The target was a glutathione S-transferase from Alphaproteobacteria, of an enzyme family that conjugates glutathione to electrophiles. The site comprised an extended, largely hydrophobic stretch near its C-terminus, together with neighboring helices and loops.

Target sequence: MILVGQYDSPYTRRVAVSLRLLGFDFEHDTRSVFGDFDSMRTTNPLGRIPSLIVDDGTTLIDSGAILDWLDQQVGPERALLAANGPARQQALQRIALASGTIDKVMGIGYERLVRPERYRWPDWIARCRTQAEGGLAALARLSWPADERLSQPWITTACMMRYVRLAVHDLLPVGRYPTLDAVSDRCEALPAFKETYPADYVVPVTPSEARGL

Starting minibinder, 92 residues: MEELRRVIREKIRAAARALNRILDREPSEEAERLKRFIERLLSGEDVDLREFRDLIIDFVKAHDVTQEDYEVMRKLVQLIALGKYYGVDMSQ

Predicted structure:
Amino acid sequence: MILVGQYDSPYTRRVAVSLRLLGFDFEHDTRSVFGDFDSMRTTNPLGRIPSLIVDDGTTLIDSGAILDWLDQQVGPERALLAANGPARQQALQRIALASGTIDKVMGIGYERLVRPERYRWPDWIARCRTQAEGGLAALARLSWPADERLSQPWITTACMMRYVRLAVHDLLPVGRYPTLDAVSDRCEALPAFKETYPADYVVPVTPSEARGL
Amino acid sequence: MEELRRVIREKIRAAARALNRILDREPSEEAERLKRFIERLLSGEDVDLREFRDLIIDFVKAHDVTQEDYEVMRKLVQLIALGKYYGVDMSQ
């Protein structure tokens, strides 16, 4: 199997972590923000990451669809998402909060990085911040027992937390979301997360962290 | 698409000028290595972002860098990555 995309995308990273936790062998193709956009579209017509090229040459797109396919390959006992019932519904609601938070944070990042200053819409940026804060607060109020089996809500929320810290770190002031800090700390300590840390060209958020390298 | 490439090119140039001003305040071997990297970037060379990361870390270890100045460096890393994605030619 070939995973296409860089780990600085939380959607690529959640697939990579899940592949490692489920014990799949895969090659990593880093055609992401460093790849040619036109080359990316030969794999995914939307020009988006991640894509997973499975062993029969079929290309799967969208991280949620890829992860559903992976869970079907290993069966319900090994799957990272519950197969049915209220546990599945509750897990999907947590994933929806994490995904929605990621999408709003990406919107802020694009406005700050790329949009010409004269075309920036400050009220839209403020709305995206309010929406992202709502998602973070809702996730932070949920129960995350430290002895709970790792599942897709944990993986996706941890990938979200790392992404928000790297992209819009002012949304995560020290100590604001201690339950989400705990989710991130547990997950990032695992080999599957360490081996999929966002791209090796990304500098730390602060000069103090950079000095420690 | 050419308009997007032009905008990205202009943003890279602006961030590179801002970084050069920071480096001019802090003369050192580390600052000169970063200036040479920027010259290569602006000349249209296909530069290595891992090299840039290491040069930034070396500079930060050698100088007291404020968060504000550090954000210029972080922004330039992100802009170069974006320029590579869209095929921006810095020699134009």

All structures, and all gains or losses in binding, were computed rather than measured. In the starting model, binder helices 3 and 4 lay along target residues D200 to L213, while helices 1 and 4 met target L113. Each candidate was built from and compared with the reference, the best design so far, and only edits that improved on it were kept.

Candidate 1 combined Y70K and Y85F in helix 4. Binder Y70 had lain along target V203 to P207 and A210, hydrogen-bonding to the P204 backbone, while Y85 had touched target V33, F37 and the G47 backbone. Following these edits, the binder was predicted to bind far less tightly. It could not be placed reliably on the target. Putting a charge on a hydrophobic stretch was a plausible cause, although the edits were not separated.

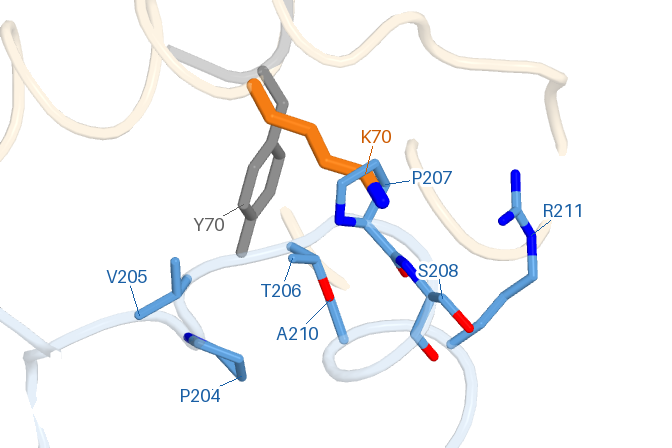
Y70K laid onto the earlier pose, with the old side chain gray, the new one orange, and target residues including P204, P207 and A210 blue. Here and below, any dashes link polar atoms that lie close in one sampled model; the text counts only contacts that most of the models share.

Candidate 2 carried K11M in helix 1, where the lysine had rested against target L113 and V114, near the like-charged R120. The predicted call was that binding went down. Methionine kept the hydrophobic contacts, but binder R53, E71 and R74 lost hydrogen bonds to the target. Removing an apparent repulsion brought no benefit, and the local contacts did not explain the decline.

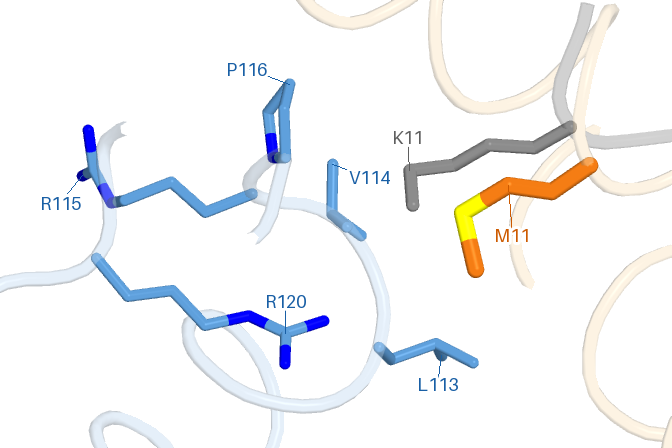
K11M beside target L113, V114 and R120.

Candidate 3 introduced A81V in helix 4, at an alanine touching target Y201. Given this edit, the binder was expected to bind much as before. Valine reached target F34 as well as Y201, but binder V77 lost its contact with Y201, perhaps cancelling the gain.

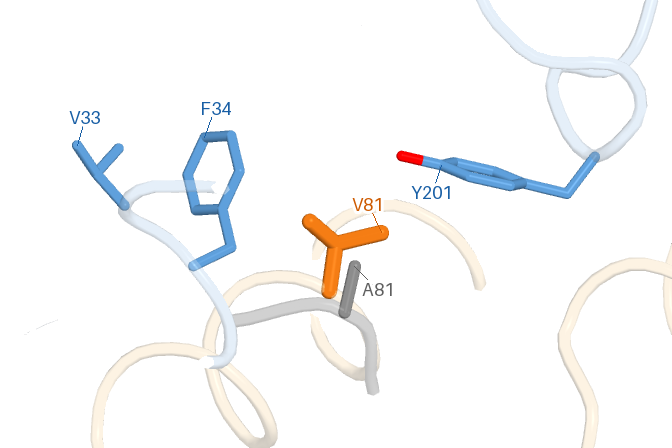
A81V with target V33, F34 and Y201.

Candidate 4 placed H63S in the loop between helices 3 and 4, where the histidine's backbone had hydrogen-bonded to target R211. The edit was judged neutral for predicted binding. Serine made the same bond, consistent with an interaction that did not require the histidine side chain.

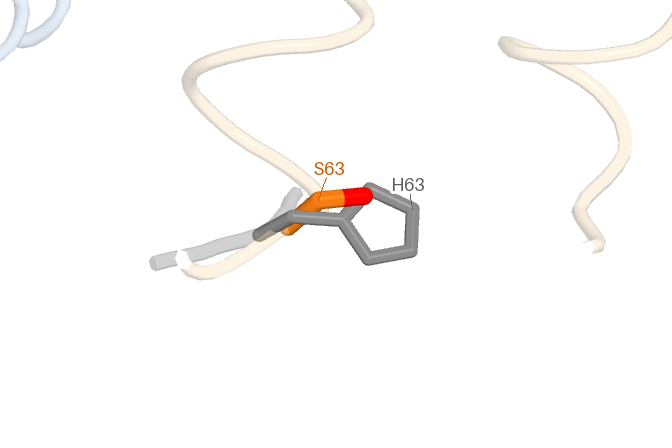
H63S, with no target residue near enough to be drawn.

Candidate 5 carried Y70F, removing the hydroxyl from the ring that lay along target V203 to P207. Following this edit, the binder was predicted to bind about as tightly as the reference. Phenylalanine kept the packing but lost the hydrogen bond to the target P204 backbone, which binder R74 took up. The ring therefore appeared more important than its hydroxyl.

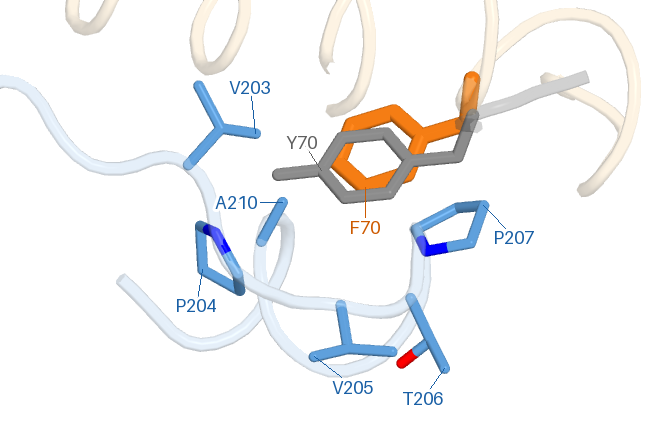
Y70F against target V203 to P207 and A210.

Candidate 6 paired L49V, at a helix 3 leucine touching target Y201, with Y70L, at the ring covering target V203 to P207. Here the computed call was weaker binding. V49 only grazed target D200, and L70 retained just T206 and P207. Both smaller side chains covered less of the hydrophobic stretch, and either could have contributed.

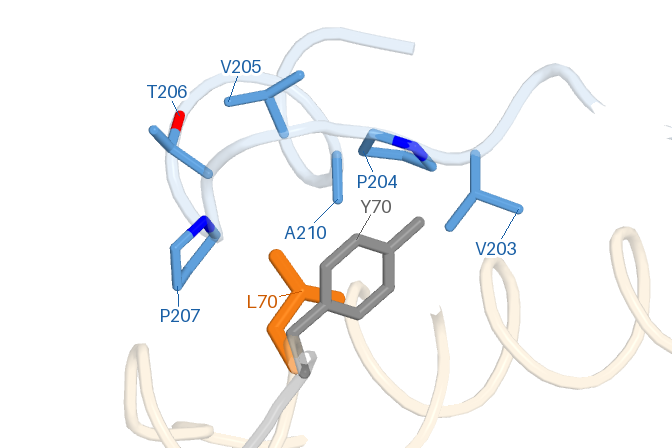
Y70L with target V203 to P207 and A210.

Candidate 7 combined R53A in helix 3 with D64T in the following loop. Binder R53 had contacted target Y201 and V203 and hydrogen-bonded to the D200 backbone, while D64 had formed a salt bridge with target R211. With these edits, the binder was expected to bind worse. The pose shifted, A53 met target Y197, and T64 found no stable partner. Losing either anchor may have let the binder slide.

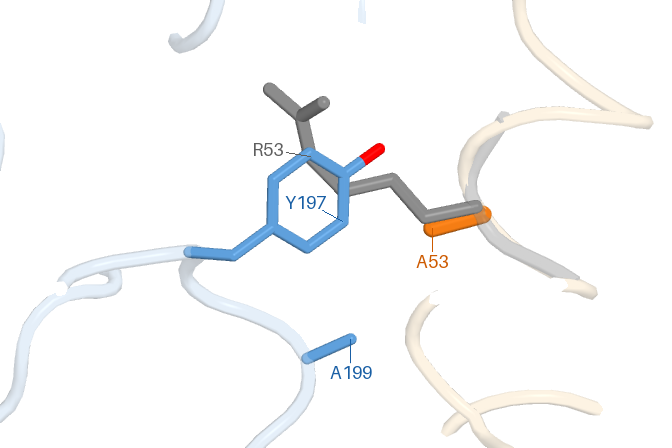
R53A near target Y197 and A199, with the old binder laid onto the new pose.

Candidate 8 introduced K61W near the end of helix 3, where the lysine had lain against target R211 and hydrogen-bonded to the L213 backbone. The edit was rated a large loss for predicted binding. No dependable pose emerged. A rigid, bulky indole may have been unable to replace a flexible chain with a polar tip.

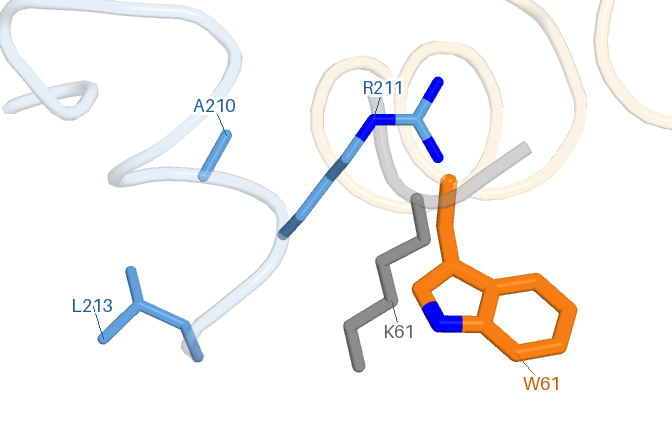
K61W with target A210, R211 and L213.

Candidate 9 joined K11R, at the lysine touching target L113 and V114, with Y85I, at the tyrosine touching target V33, F37 and G47. Following these edits, modelled binding was about as tight as before. R11 stayed near target R120 but gave up its packing, binder V7 picked up V114, and I85 only brushed the target. Set beside K11M, this hinted that position 11 preferred a positive charge, and that Y85 was replaceable.

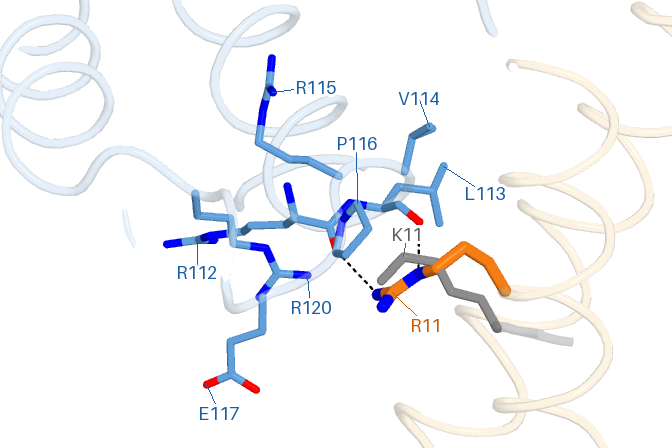
K11R among target R112 to E117 and R120.

Candidate 10 carried K84I and Y85N in helix 4. Binder K84 had touched target F34, next to the V33 and F37 contacts of Y85. The prediction was that binding fell. The binder shifted, both new residues made only glancing contacts around target Q6, and hydrogen bonds to target D200 and H169 disappeared. The shorter side chains may have left this end of the helix poorly seated.

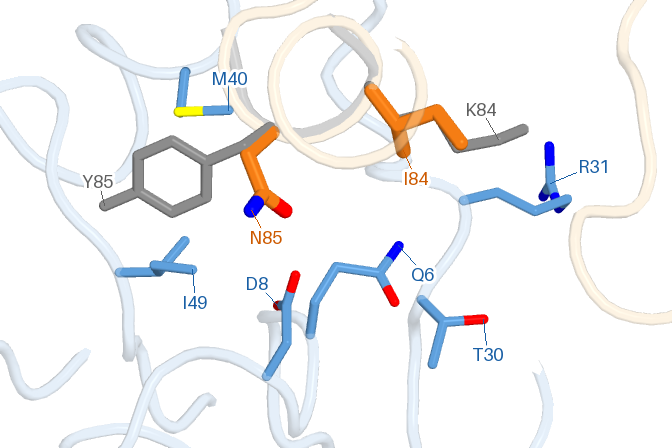
Y85N and K84I near target Q6, D8, T30 and I49, with the old binder laid onto the new pose.

Candidate 11 combined Q78R and Y86M in helix 4. Binder Q78 had touched target L113, whereas Y86 had no persistent contact. Given this pair, the binder was expected to bind better, and it became the reference. R78 still touched L113, M86 had no steady partner, and binder Y85 gained target M40. These small differences neither explained the improvement nor assigned it to one edit.

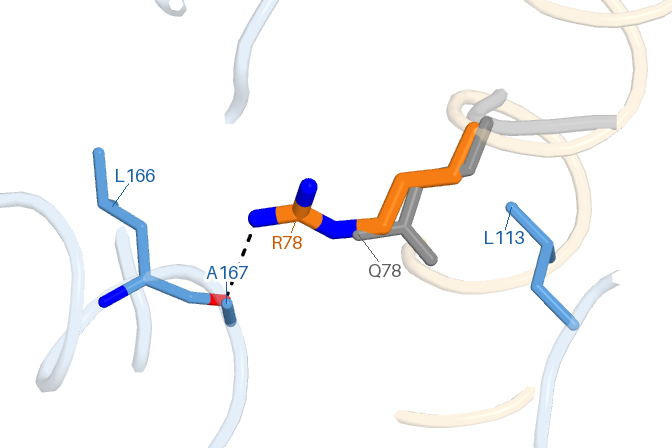
Q78R with target L113, L166 and A167.

Candidate 12 introduced A81N and Y85R. Binder A81 had touched target Y201, and Y85 had met target F37, M40 and the G47 backbone. The pair was judged a win for predicted binding and was carried forward. N81 hydrogen-bonded to target D200, R85 lay against target Q6, and binder R78 reached Y201, although binder R50 lost its salt bridge to D200. Polar groups on helix 4 may have suited the surroundings of this acidic residue, but neither edit was tested alone.

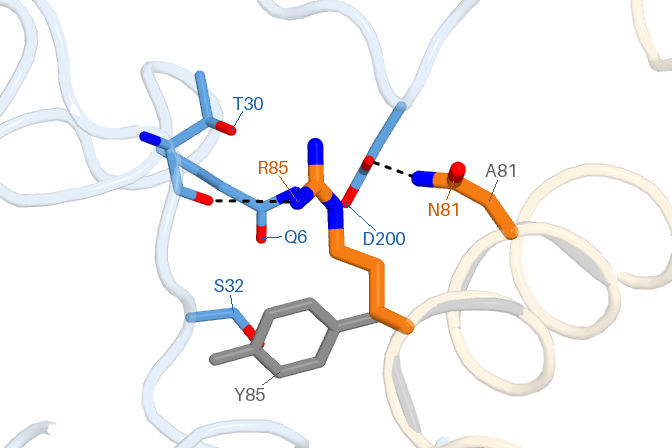
Y85R and A81N with target Q6, T30, S32 and D200, the old binder laid onto the new pose.

Candidate 13 paired Y70F with M86F. Binder Y70 had covered target P204 to P207 and A210, and M86 had by then been skimming target F34 and G35. Following these edits, the binder was predicted to bind less tightly. F70 kept the packing without the P204 hydrogen bond, and F86 settled against F34. The earlier neutrality of Y70F cast suspicion on M86F, though the reference had since changed and the contacts gave no clear cause.

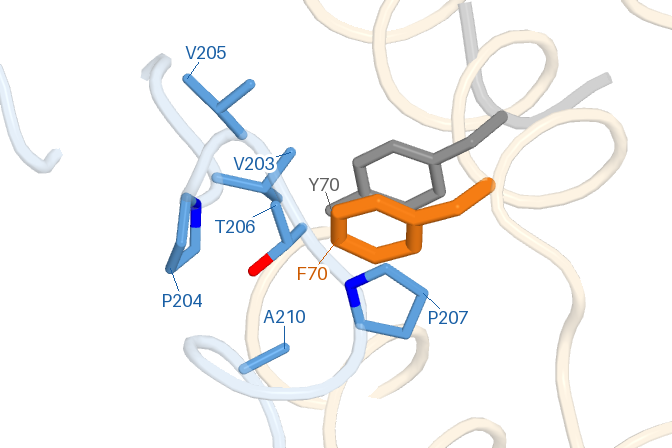
Y70F alongside target V203 to P207 and A210.

Candidate 14 carried R78P, at the arginine spanning target L113 and Y201. The computed call was that binding dropped sharply. Proline scarcely reached L113, and the hydrogen bonds from binder R74 to target L166 and from N81 to target D200 were lost. Lacking a backbone amide hydrogen, proline probably distorted helix 4 in the middle of the interface.

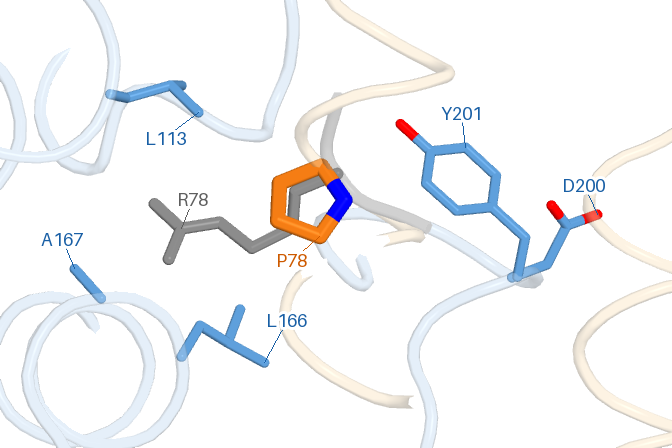
R78P with target L113, L166, D200 and Y201.

Candidate 15 combined Y70T, at the ring on target P204 to P207, with L79M, at a helix 4 leucine touching target L113. With these edits, the binder was expected to bind far worse. The complex could not be modelled with confidence. Threonine was probably too small to replace the ring, in keeping with the other nonaromatic substitutions, although L79M could not be excluded.

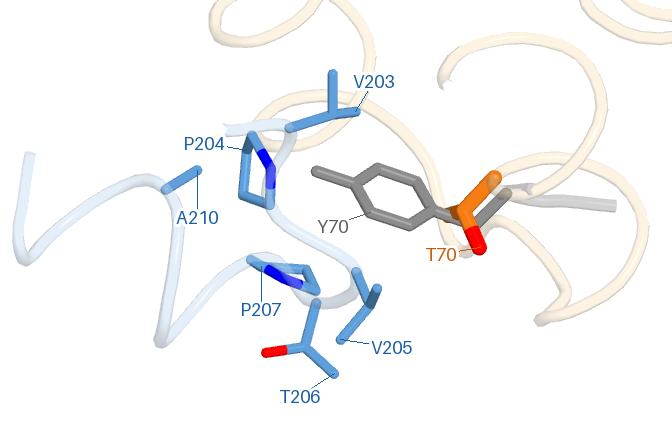
Y70T with target V203 to P207 and A210.

Candidate 16 carried R78Q, restoring the starting residue where arginine had touched target L113 and Y201. The reversion was rated neutral for predicted binding, so R78 stayed. Glutamine touched only L113 and binder N81 lost its bond to target D200, but binder L49 and R50 regained Y201 and D200, possibly compensating. Arginine thus seemed dispensable in this background.

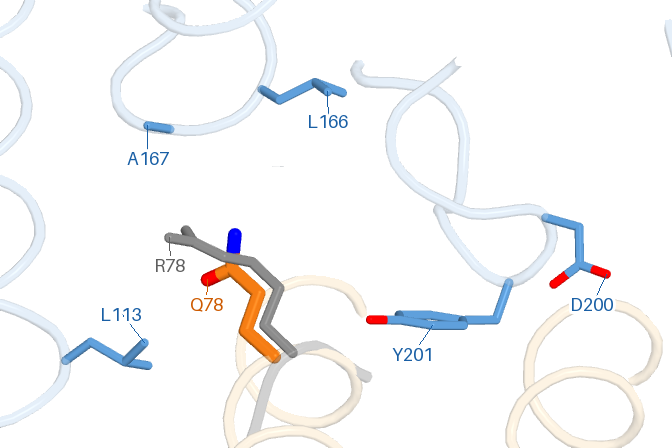
R78Q with target L113, L166, D200 and Y201.

Candidate 17 introduced E71D in helix 4, where the glutamate had touched and hydrogen-bonded to target H169. Following this edit, the binder was predicted to bind more tightly, and it became the reference. Aspartate kept both interactions, and binder K75 gained a hydrogen bond to the target R112 backbone. The shorter side chain may have let the helix settle closer.

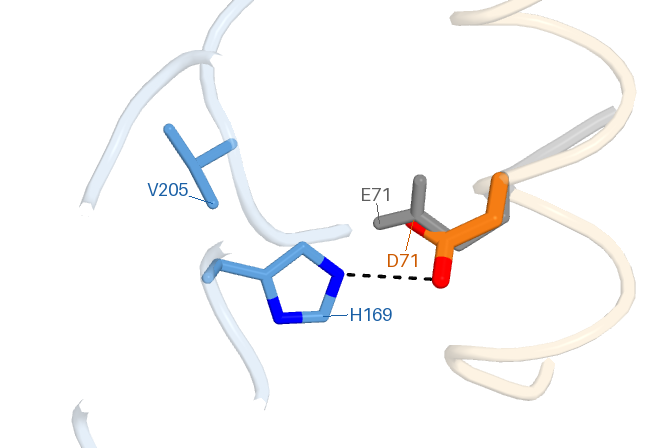
E71D with target H169 and V205.

Candidate 17 was the best design overall. It carried E71D, Q78R, A81N, Y85R and Y86M, had a confidently modelled interface, and was predicted to bind far better than the starting design.

Final sequence: MEELRRVIREKIRAAARALNRILDREPSEEAERLKRFIERLLSGEDVDLREFRDLIIDFVKAHDVTQEDYDVMRKLVRLINLGKRMGVDMSQ

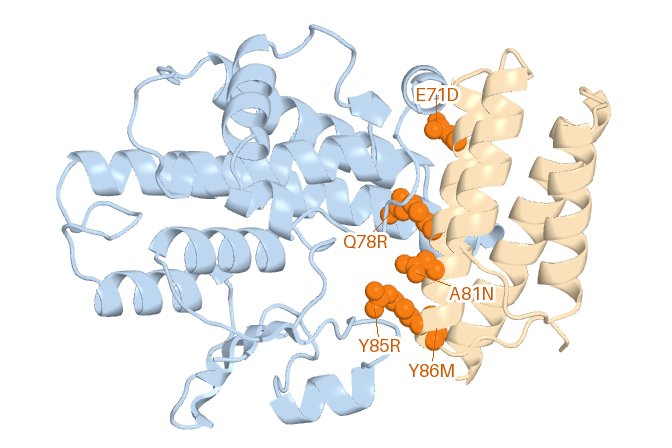
The final complex, with the target pale blue, the binder pale orange, and side chains that differ from the start as orange spheres.

Taken together, the predictions favored an unbroken helix 4 with an aromatic ring at binder position 70, covering target P204 to P207, and a short acid at 71, facing target H169. They also favored N81 and R85 as a pair, which in the final model engaged target D200 through a hydrogen bond and a salt bridge, respectively. Position 78 accepted arginine or glutamine against target L113, and M86, introduced alongside R78, ended against target F34. Long basic side chains appeared worth keeping at 11 and 61, as did R53 and D64, which were tested only together. The predictions disfavored proline at 78, tryptophan at 61, methionine at 11, the pairs K84I with Y85N and Y70F with M86F, and every candidate lacking a ring at 70.